# Reading a Nanobody Interface Against an ArsR/SmtB Family Transcription Factor

The target is an ArsR/SmtB family transcription factor from Alphaproteobacteria, and the sequence shown may be only one domain of it. Proteins of this family are bacterial gene regulators, many of which respond to metal ions. The binder is a nanobody, a single antibody domain that usually grips its target through three loops, CDR1, CDR2 and CDR3.

Target sequence: MRTPNHLVRELEADARAAADLLRVLANEHRLLVLCALRTGELSVGQLAERVGLSQSALSQHLARLRSDRIVSTRRQGQTIFYGIADPDALSLVEALAGVMQRRREGR

Starting nanobody sequence: QVQLQESGGGLVQAGGSLRLSCAASGSISSIYGMGWYRQAPGKQRELVAVIYRGRTSYADSVKGRFTISRDNAKNTVYLQMDSLRPEDTAVYYCNAIIDDPDLTTYWGQGTQVTVSS

Structure prediction before any mutation:
């Protein structure tokens, strides 16, 4: 990956859109939801267990992610499964994980 | 609804190639994205390659060996798999995300790829 000056100018032009995307990710529980969905679909019950939230609190975060078109859905009977719809959001989560790993290792 | 039909799986020797196809049919308004995932025995399903919004993304393990492409007129996605290795052995699943308010996702039933040494 490279970051020449033209990429910085493009980010400056997209600043509002970039900030909006970061606002969706700027929440511990929404980050945990996206991390859990990295490998595939999970039901609301599975997500609640993985994230450590009540159903009502998780539903609010899923509604936000759904409204911003970050997550996708699939219905099976009365169960709703969630997955990642926006690979850019997943790429940001992966990049953040890399940054946090380097911070832990102290270089 | 939408139905997905995978084809092209099979047995191949290491170093060989396979081309998977996945055709979407049914009540399709607009496809937001399509992708390929795989699941080896005892493992979680993992992303292999996706096409979303005119862009492609690949798992690190397949970059340079696999190529995803899409024929929008046929609502079909392909996965060209070259330089196959035994660790690529898995059931490969296609998915499609429909550009509706819920971003509804459909999955195929999967096709087996087995790479012998």
């Amino acid at each position: 990956m490279r970051t020449p000056n033209h990429l910085v100018r493009e980010l400056e032009a997209d600043a509002r859109a970039a900030a909006d995307l970061l606002r969706v990710l700027a929440n511990e529980h929404r980050l945990l939801v996206l991390c859990a969905l990295r490998t595939g679909e999970l039901s609301v019950g599975q997500l609640a267990e993985r994230v450590g939230l009540s159903q009502s609190a998780l539903s609010q975060h899923l509604a936000r992610l759904r409204s911003d078109r970050i997550v996708s859905t699939r219905r099976q009977g009365q169960t709703i499964f969630y997955g990642i719809a926006d690979p850019d959001a997943l790429s940001l989560v992966e990049a953040l994980a890399g940054v946090m790993q380097r911070r832990r290792e102290g270089r | 609804q939408v139905q997905l039909q995978e084809s092209g799986g099979g047995l191949v020797q290491a170093g060989g190639s396979l081309r998977l196809s996945c055709a979407a049919s049914g009540s399709i308004s607009s496809i937001y994205g399509m992708g390929w995932y795989r699941q080896a025995p005892g493992k979680q399903r993992e992303l292999v390659a996706v096409i979303y919004r005119g862009r492609t993304s690949y798992a690190d393990s397949v970059k340079g060996r696999f190529t995803i492409s899409r024929d929008n007129a046929k609502n079909t996605v392909y996965l060209q798999m070259d330089s196959l290795r035994p660790e690529d052995t898995a059931v490969y699943y296609c998915n499609a995300i429909i550009d509706d308010p819920d971003l509804t996702t459909y999955w195929g039933q999967g096709t087996q790829v087995t790479v012998s040494s």

Residues are numbered sequentially along each chain shown, not by an antibody scheme. The target site combines helix residues (R38, R66, D88, L90), a strand stretch (V71 to R74) and a loop (A85, D86). It therefore offers positive charge at R66 and R69, negative charge at D86 and D88, a small nonpolar patch around A85 and P87, and the exposed backbone of T73.

In the starting design, binder Y32 and Y52 lie against target A85, R55 pairs with target D88, and D99 pairs with target R69. CDR3 residues D102, L103 and T105 hydrogen-bond with target T73. Structures and outcomes here are all computed, not measured: a structure prediction model's scoring of the interface decides each call. Whether any of these designs really binds is unknown.

## 1. S57→G

Problem: S57 sits in CDR2 of the working design. What does the substitution S57→G do to predicted binding?

Solution: S57→G is predicted to be strongly damaging, so the working design keeps S57. The serine has no steady contact with the target, and the mutant yields no dependable pose to compare. The contacts leave this large drop unexplained.

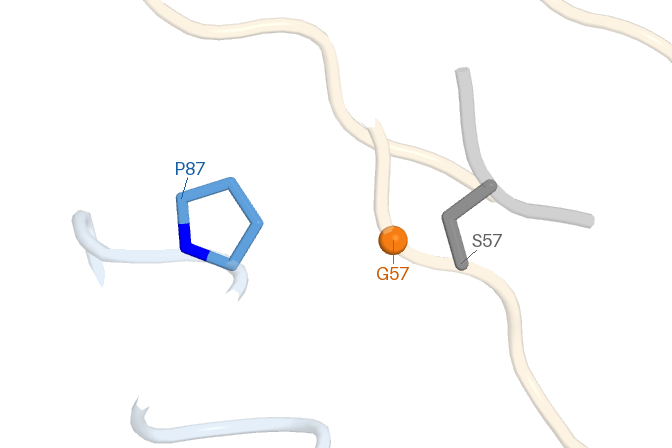
Close-up of S57→G, with the old side chain in gray, the new one in orange and target residue P87 in blue. Throughout, dashed lines are the polar contacts of just the one model drawn; the discussion ignores those that don't recur across predictions.

## 2. D102→S

Problem: D102 lies in CDR3. Does binding depend on its charged side chain when the substitution is D102→S?

Solution: D102→S is predicted to be neutral, and the working design stays as it is. Both residues use their backbone to hydrogen-bond with target T73, which probably explains why losing the charge matters little. Elsewhere, binder Y52 loses its contact with target A85.

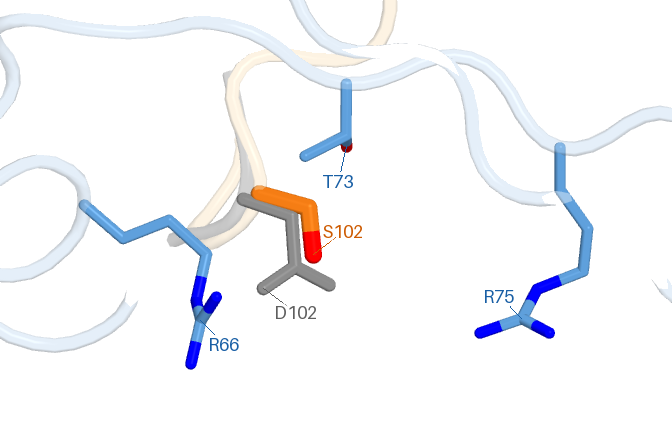
Close-up of D102→S with target residues R66, T73 and R75.

## 3. Y32→L, D99→W and D102→Y

Problem: One mutant combines Y32→L in CDR1 with D99→W and D102→Y in CDR3. How does the trio fare?

Solution: Together they are predicted to diminish binding greatly, and none is kept. The old residues touch target A85, pair with target R69 and bond to target T73, respectively; the mutant has no reliable pose. Tryptophan cannot supply the negative charge that D99 offers R69, a likely contributor, but the three effects cannot be separated.

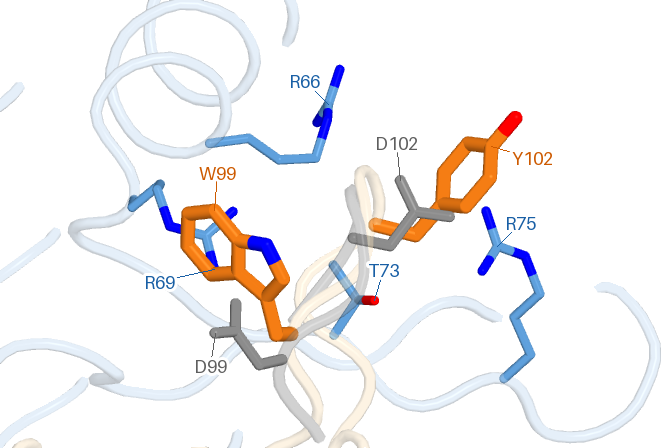
Close-up of D99→W and D102→Y, the mutant laid onto the earlier design's pose, with target residues R66, R69, T73 and R75.

## 4. Y32→H, Y52→K and R55→D

Problem: Here Y32→H in CDR1 joins Y52→K and R55→D in CDR2. Can the site accept this new pattern of charge?

Solution: The trio is predicted to be highly deleterious, and the working design is unchanged. Y32 and Y52 rest on target A85, Y52 also meets P87, and R55 forms a salt bridge with D88. No trustworthy placement replaces these. R55→D would set negative charge against negative D88, which may contribute, though no single substitution can be blamed.

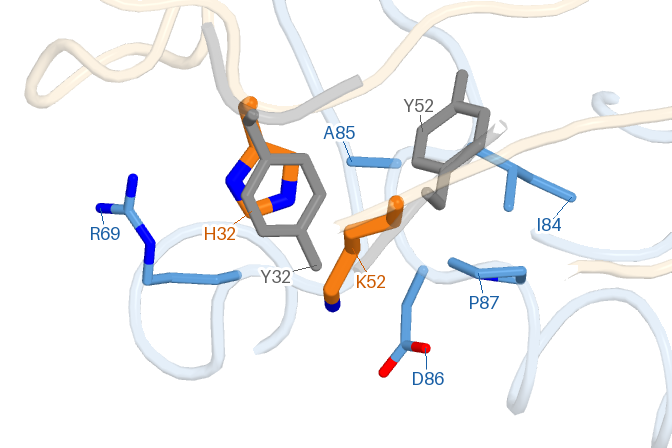
Close-up of Y32→H and Y52→K with target residues R69, I84, A85, D86 and P87.

## 5. T105→I

Problem: T105 is near the end of CDR3. What follows when T105→I exchanges its hydroxyl for a larger nonpolar side chain?

Solution: Predicted affinity falls, clearly though not drastically, and T105 remains. The threonine hydrogen-bonds to target S72 and pairs backbone to backbone with target T73, whereas the mutant's pose is too uncertain to read. Isoleucine's side chain cannot hydrogen-bond, so the lost link to S72 is a plausible cause.

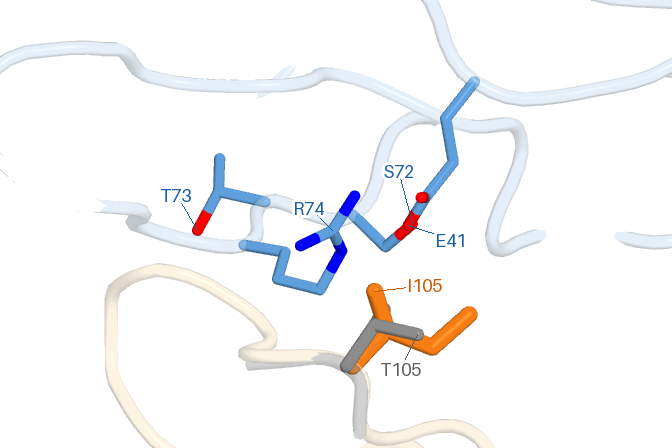
Close-up of T105→I with target residues E41, S72, T73 and R74.

## 6. R55→K, D102→Y and T105→H

Problem: This mutant carries R55→K in CDR2 plus D102→Y and T105→H in CDR3. Do these replacements suit the site?

Solution: The combination is predicted to be severely damaging, and the working design stands. The original residues pair with target D88, bond to T73, and bond to S72 and T73, in that order; the mutant's own contacts cannot be established. Lysine keeps the positive charge of R55, so charge loss there is not the explanation, and the contacts do not single out a culprit.

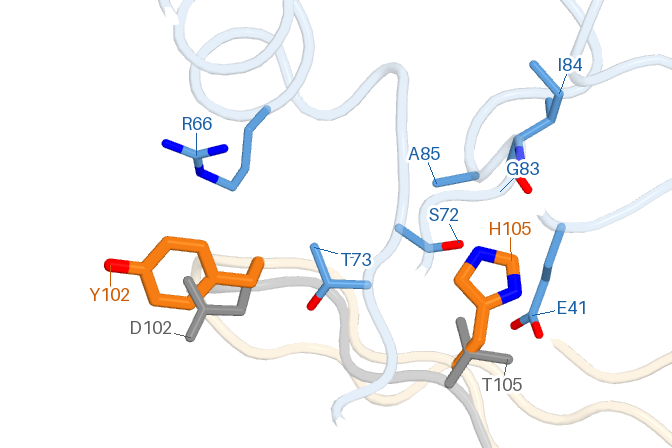
Close-up of D102→Y and T105→H, the mutant laid onto the earlier design's pose, with target residues including S72, T73 and A85.

## 7. Y32→W, R55→K and L103→T

Problem: Now Y32→W in CDR1, R55→K in CDR2 and L103→T in CDR3 arrive together. Is the group an improvement?

Solution: It is predicted to diminish binding by a wide margin, so all three are dropped. Y32 touches target A85, R55 pairs with D88, and L103 covers R69 and S72 while sharing a backbone pairing with T73. The model finds no firm arrangement for the mutant. Threonine offers less nonpolar surface than leucine, which may matter, but the effects remain entangled.

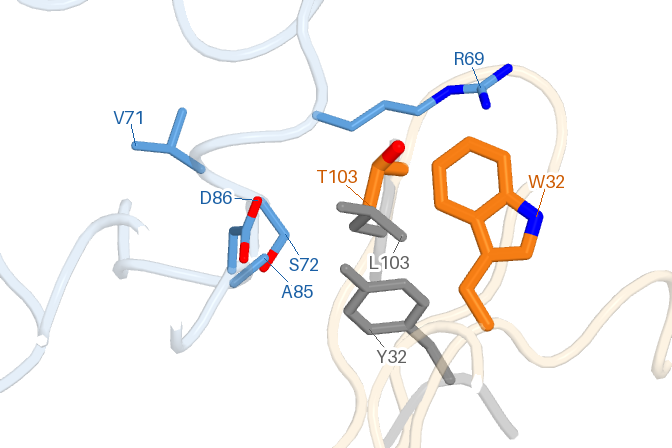
Close-up of Y32→W and L103→T with target residues R69, V71, S72, A85 and D86.

## 8. D99→E

Problem: D99 is a CDR3 residue. Does its exact length matter when D99→E adds one carbon but keeps the charge?

Solution: The substitution is predicted to be tolerated, with no real change, and the working design retains D99. Aspartate and glutamate both form a salt bridge with target R69. Preserved negative charge is the likely reason.

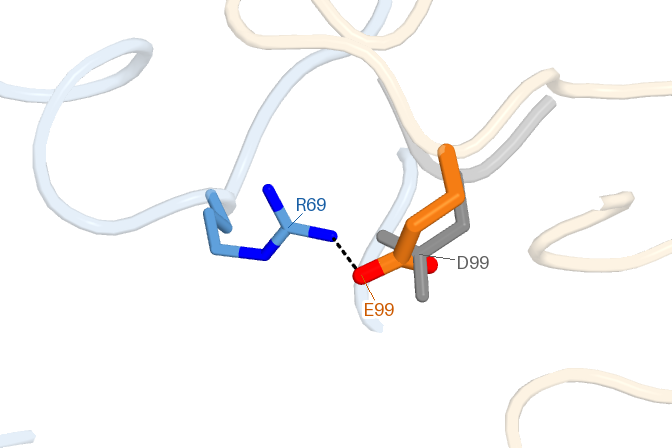
Close-up of D99→E with target residue R69.

## 9. P101→W

Problem: P101 sits midway along CDR3. Can the loop take the much bulkier side chain of P101→W?

Solution: P101→W is predicted to be extremely deleterious, and P101 stays. The proline only grazes target R69, and the mutant gives no pose worth interpreting. Little contact is at stake, so the tryptophan's size may be the difficulty.

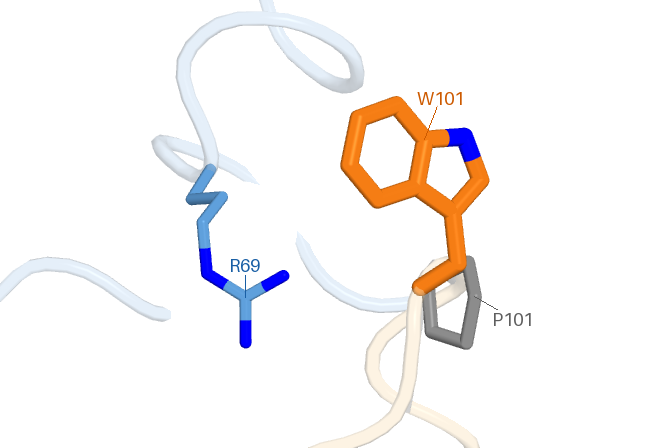
Close-up of P101→W with target residue R69.

## 10. T104→I

Problem: T104 is another CDR3 residue. What happens when T104→I makes it more nonpolar?

Solution: T104→I is predicted to be advantageous, and I104 enters the working design. Threonine lightly touches target T73; isoleucine lightly touches both S72 and T73. Yet binder Y32 leaves A85, I97 leaves S72, and D102 loses a backbone hydrogen bond to T73. The contact tally does not explain the gain, though added nonpolar surface may help.

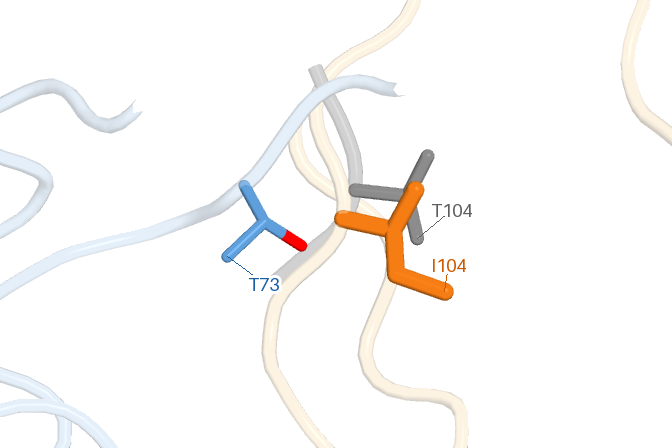
Close-up of T104→I with target residue T73.

## 11. L103→N

Problem: L103, beside the new I104, is in CDR3. Can the polar side chain of L103→N serve in its place?

Solution: Predicted affinity falls sharply, and L103 is retained. The leucine covers target R69 and S72 and pairs through its backbone with T73; the mutant has no pose that can be relied on. Asparagine is polar where leucine is nonpolar, a probable reason for the loss.

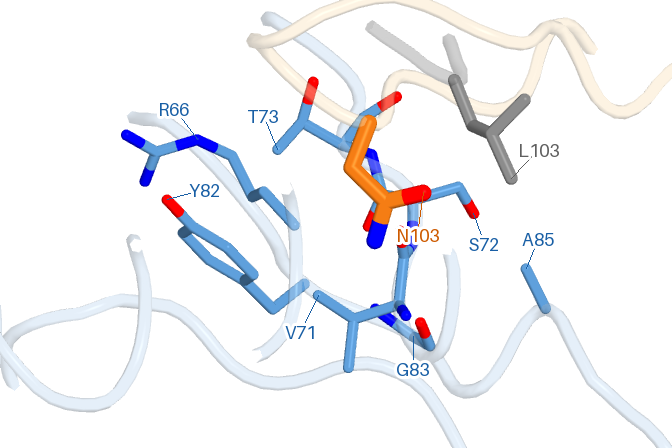
Close-up of L103→N, the mutant laid onto the earlier design's pose, with target residues including S72 and T73.

## 12. I104→S

Problem: Position 104 in CDR3 now holds isoleucine. How does the small, polar side chain of I104→S compare?

Solution: I104→S is predicted to be deleterious, by a clear but not extreme margin, so I104 remains. Serine keeps a slight contact with target T73 but loses the one with S72. Meanwhile I97 regains S72 and D102 regains backbone bonding with T73. Those gains do not rescue the mutant, which again suggests that nonpolar character is useful here.

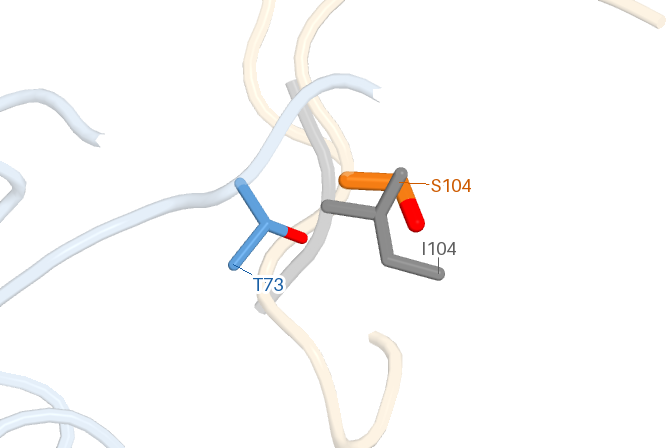
Close-up of I104→S with target residue T73.

## 13. D99→W

Problem: D99 in CDR3 is now changed alone. What does D99→W do without accompanying substitutions?

Solution: It is predicted to be profoundly damaging, and the working design keeps D99. Aspartate's salt bridge with target R69 has no visible successor, since the mutant's pose is unreliable. An uncharged tryptophan cannot form that salt bridge, the simplest inference for the drop.

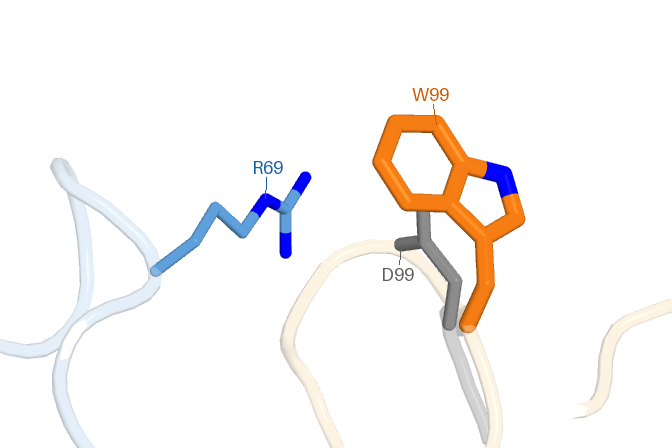
Close-up of D99→W with target residue R69.

## 14. Y32→F

Problem: Y32 belongs to CDR1. Does its hydroxyl matter when Y32→F removes it but leaves the aromatic ring?

Solution: Y32→F is predicted to boost binding, and F32 joins the working design. The tyrosine lies against target R69, while the phenylalanine lies against A85. The less polar ring may be better matched to that small nonpolar residue.

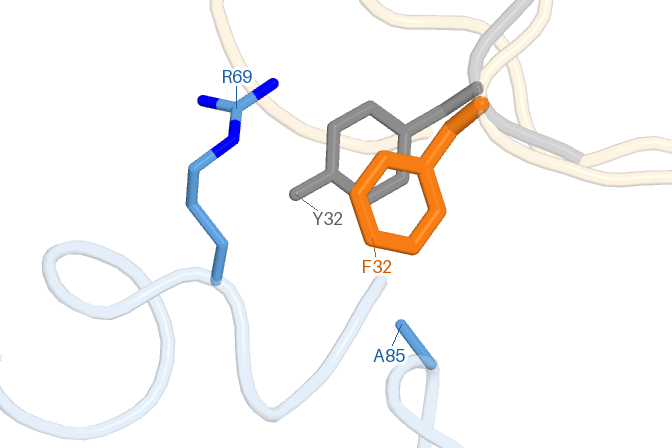
Close-up of Y32→F with target residues R69 and A85.

## 15. I97→N, D99→E and T105→D

Problem: Three CDR3 substitutions come together: I97→N, D99→E and T105→D. Does the more polar loop help?

Solution: The mutant is predicted to be neutral overall, so the working design is unchanged. N97 still touches target A85, and E99 still pairs with R69. D105 gains a salt bridge with R66 and keeps hydrogen bonding with T73, but loses T105's hydrogen bond to S72. The pose also shifts: L103 gives up R69 and S72, while F32 gains R69. Gains and losses may offset one another, but their shares are unknown.

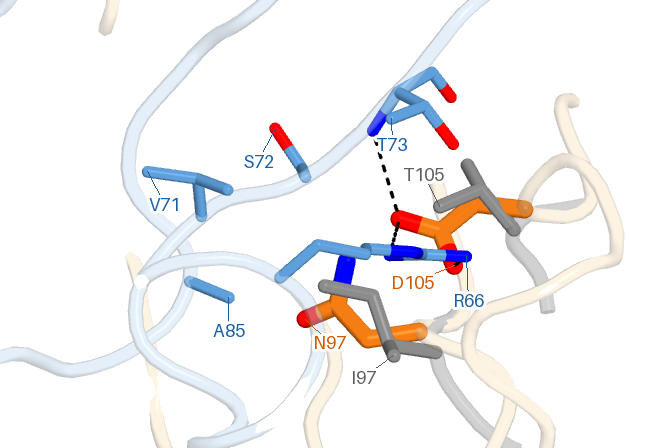
Close-up of I97→N and T105→D, the old binder laid onto the new pose, with target residues R66, V71, S72, T73 and A85.

## 16. I97→M

Problem: I97 is in CDR3. Will one nonpolar side chain substitute for another in I97→M?

Solution: I97→M is predicted to diminish binding heavily, and I97 stays. Isoleucine contacts target A85, but the mutant's position cannot be trusted. Both side chains are nonpolar, so polarity offers no explanation, and the contacts supply none.

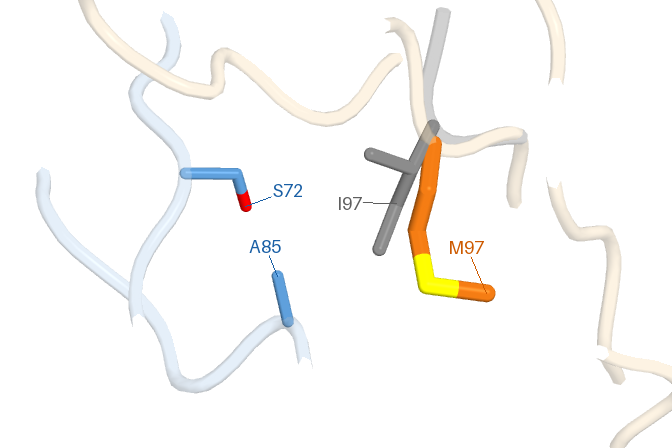
Close-up of I97→M, the mutant laid onto the earlier design's pose, with target residues S72 and A85.

## 17. Y52→A, S57→G and I97→M

Problem: Y52→A and S57→G in CDR2 are joined by I97→M in CDR3. How does this set behave as a unit?

Solution: The set is predicted to be beneficial, and all three enter the working design. Y52 gives up its hydrogen bond to target D86, with A52 still touching P87. G57 lightly meets P87, L90 and S91, and M97 reaches S72 as well as A85. The pose shifts, bringing F32 onto R69, Y37 onto G40 and the L47 backbone into pairing with R38, while W107 leaves R74. S57→G and I97→M each fared far worse alone in earlier backgrounds, so the benefit seems to depend on context; no one substitution earns the credit.

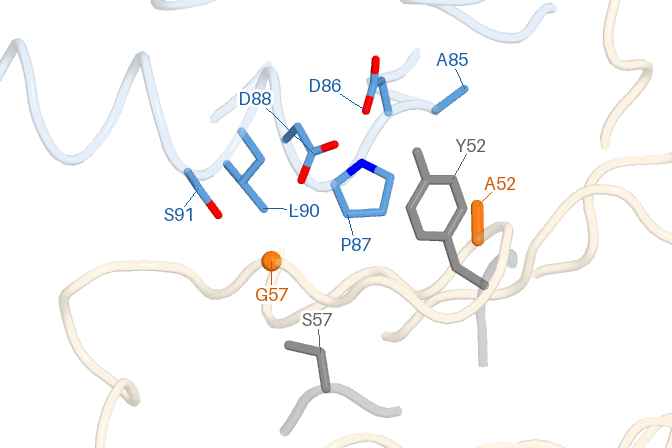
Close-up of Y52→A and S57→G with target residues A85, D86, P87, D88, L90 and S91.

## 18. S29→F

Problem: S29 is in CDR1. Does S29→F, which adds a large aromatic ring, change the outcome?

Solution: S29→F is predicted to be neutral, and the working design keeps S29. Neither side chain has a steady target contact, which fits the flat result. A new backbone hydrogen bond from binder D60 to target E94 brings no evident benefit.

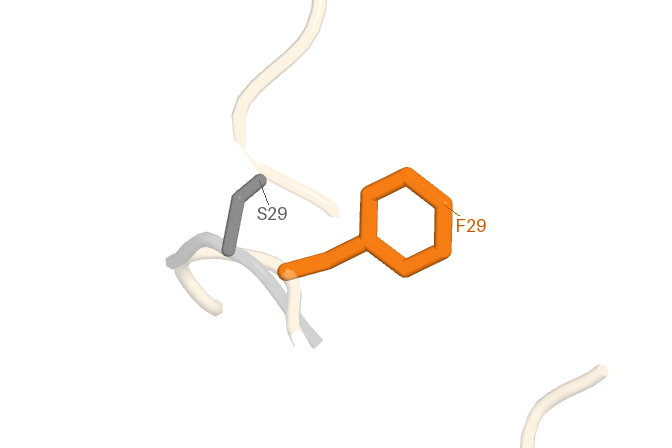
Close-up of S29→F, with no target residue close enough to be drawn.

## The best design

The best design overall carries Y32→F, Y52→A, S57→G, I97→M and T104→I. It is predicted to bind far better than the starting design, and its modelled interface is confident.

Final nanobody sequence: QVQLQESGGGLVQAGGSLRLSCAASGSISSIFGMGWYRQAPGKQRELVAVIARGRTGYADSVKGRFTISRDNAKNTVYLQMDSLRPEDTAVYYCNAMIDDPDLITYWGQGTQVTVSS

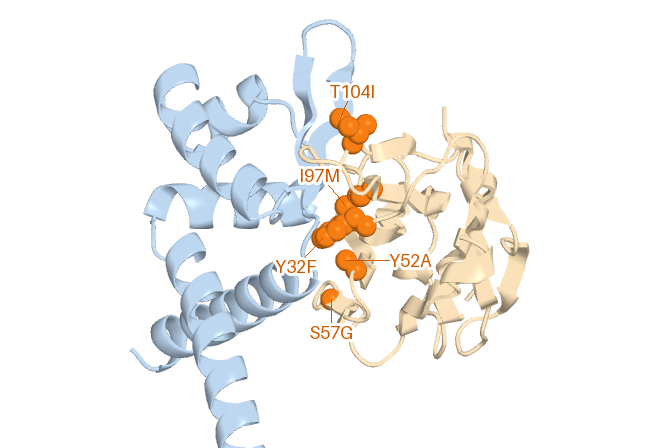
The whole final complex, with the target in pale blue, the binder in pale orange and the side chains that differ from the start as orange spheres.

## What this target wants from a binder

The predictions favor a CDR3 that lines up with target T73. D102, L103 and T105 all bond with it in the final model. At 102 the backbone appears to matter more than the side chain, since serine is tolerated. Position 103 favors nonpolar leucine over asparagine. Position 105 favors threonine over isoleucine; aspartate is tolerated, but only within a group.

Position 99 calls for negative charge facing target R69: aspartate and glutamate fare alike, while tryptophan fares far worse. At 104, isoleucine is preferred to threonine or serine despite its slight contacts. At 101, proline is favored over bulky tryptophan.

Around target A85 and P87, phenylalanine at 32 is preferred to tyrosine. Alanine at 52, glycine at 57 and methionine at 97 are supported only as a set, so they are best moved together. In CDR2, R55 pairs with target D88 in the final model. Lysine and aspartate at 55 appear only in groups that fail, so the need for arginine is plausible but not isolated.

The predictions therefore advise against removing the charge at 99, placing tryptophan at 99 or 101, or putting a polar residue at 103 or 104. They also caution that a substitution's effect can reverse when its neighbors change.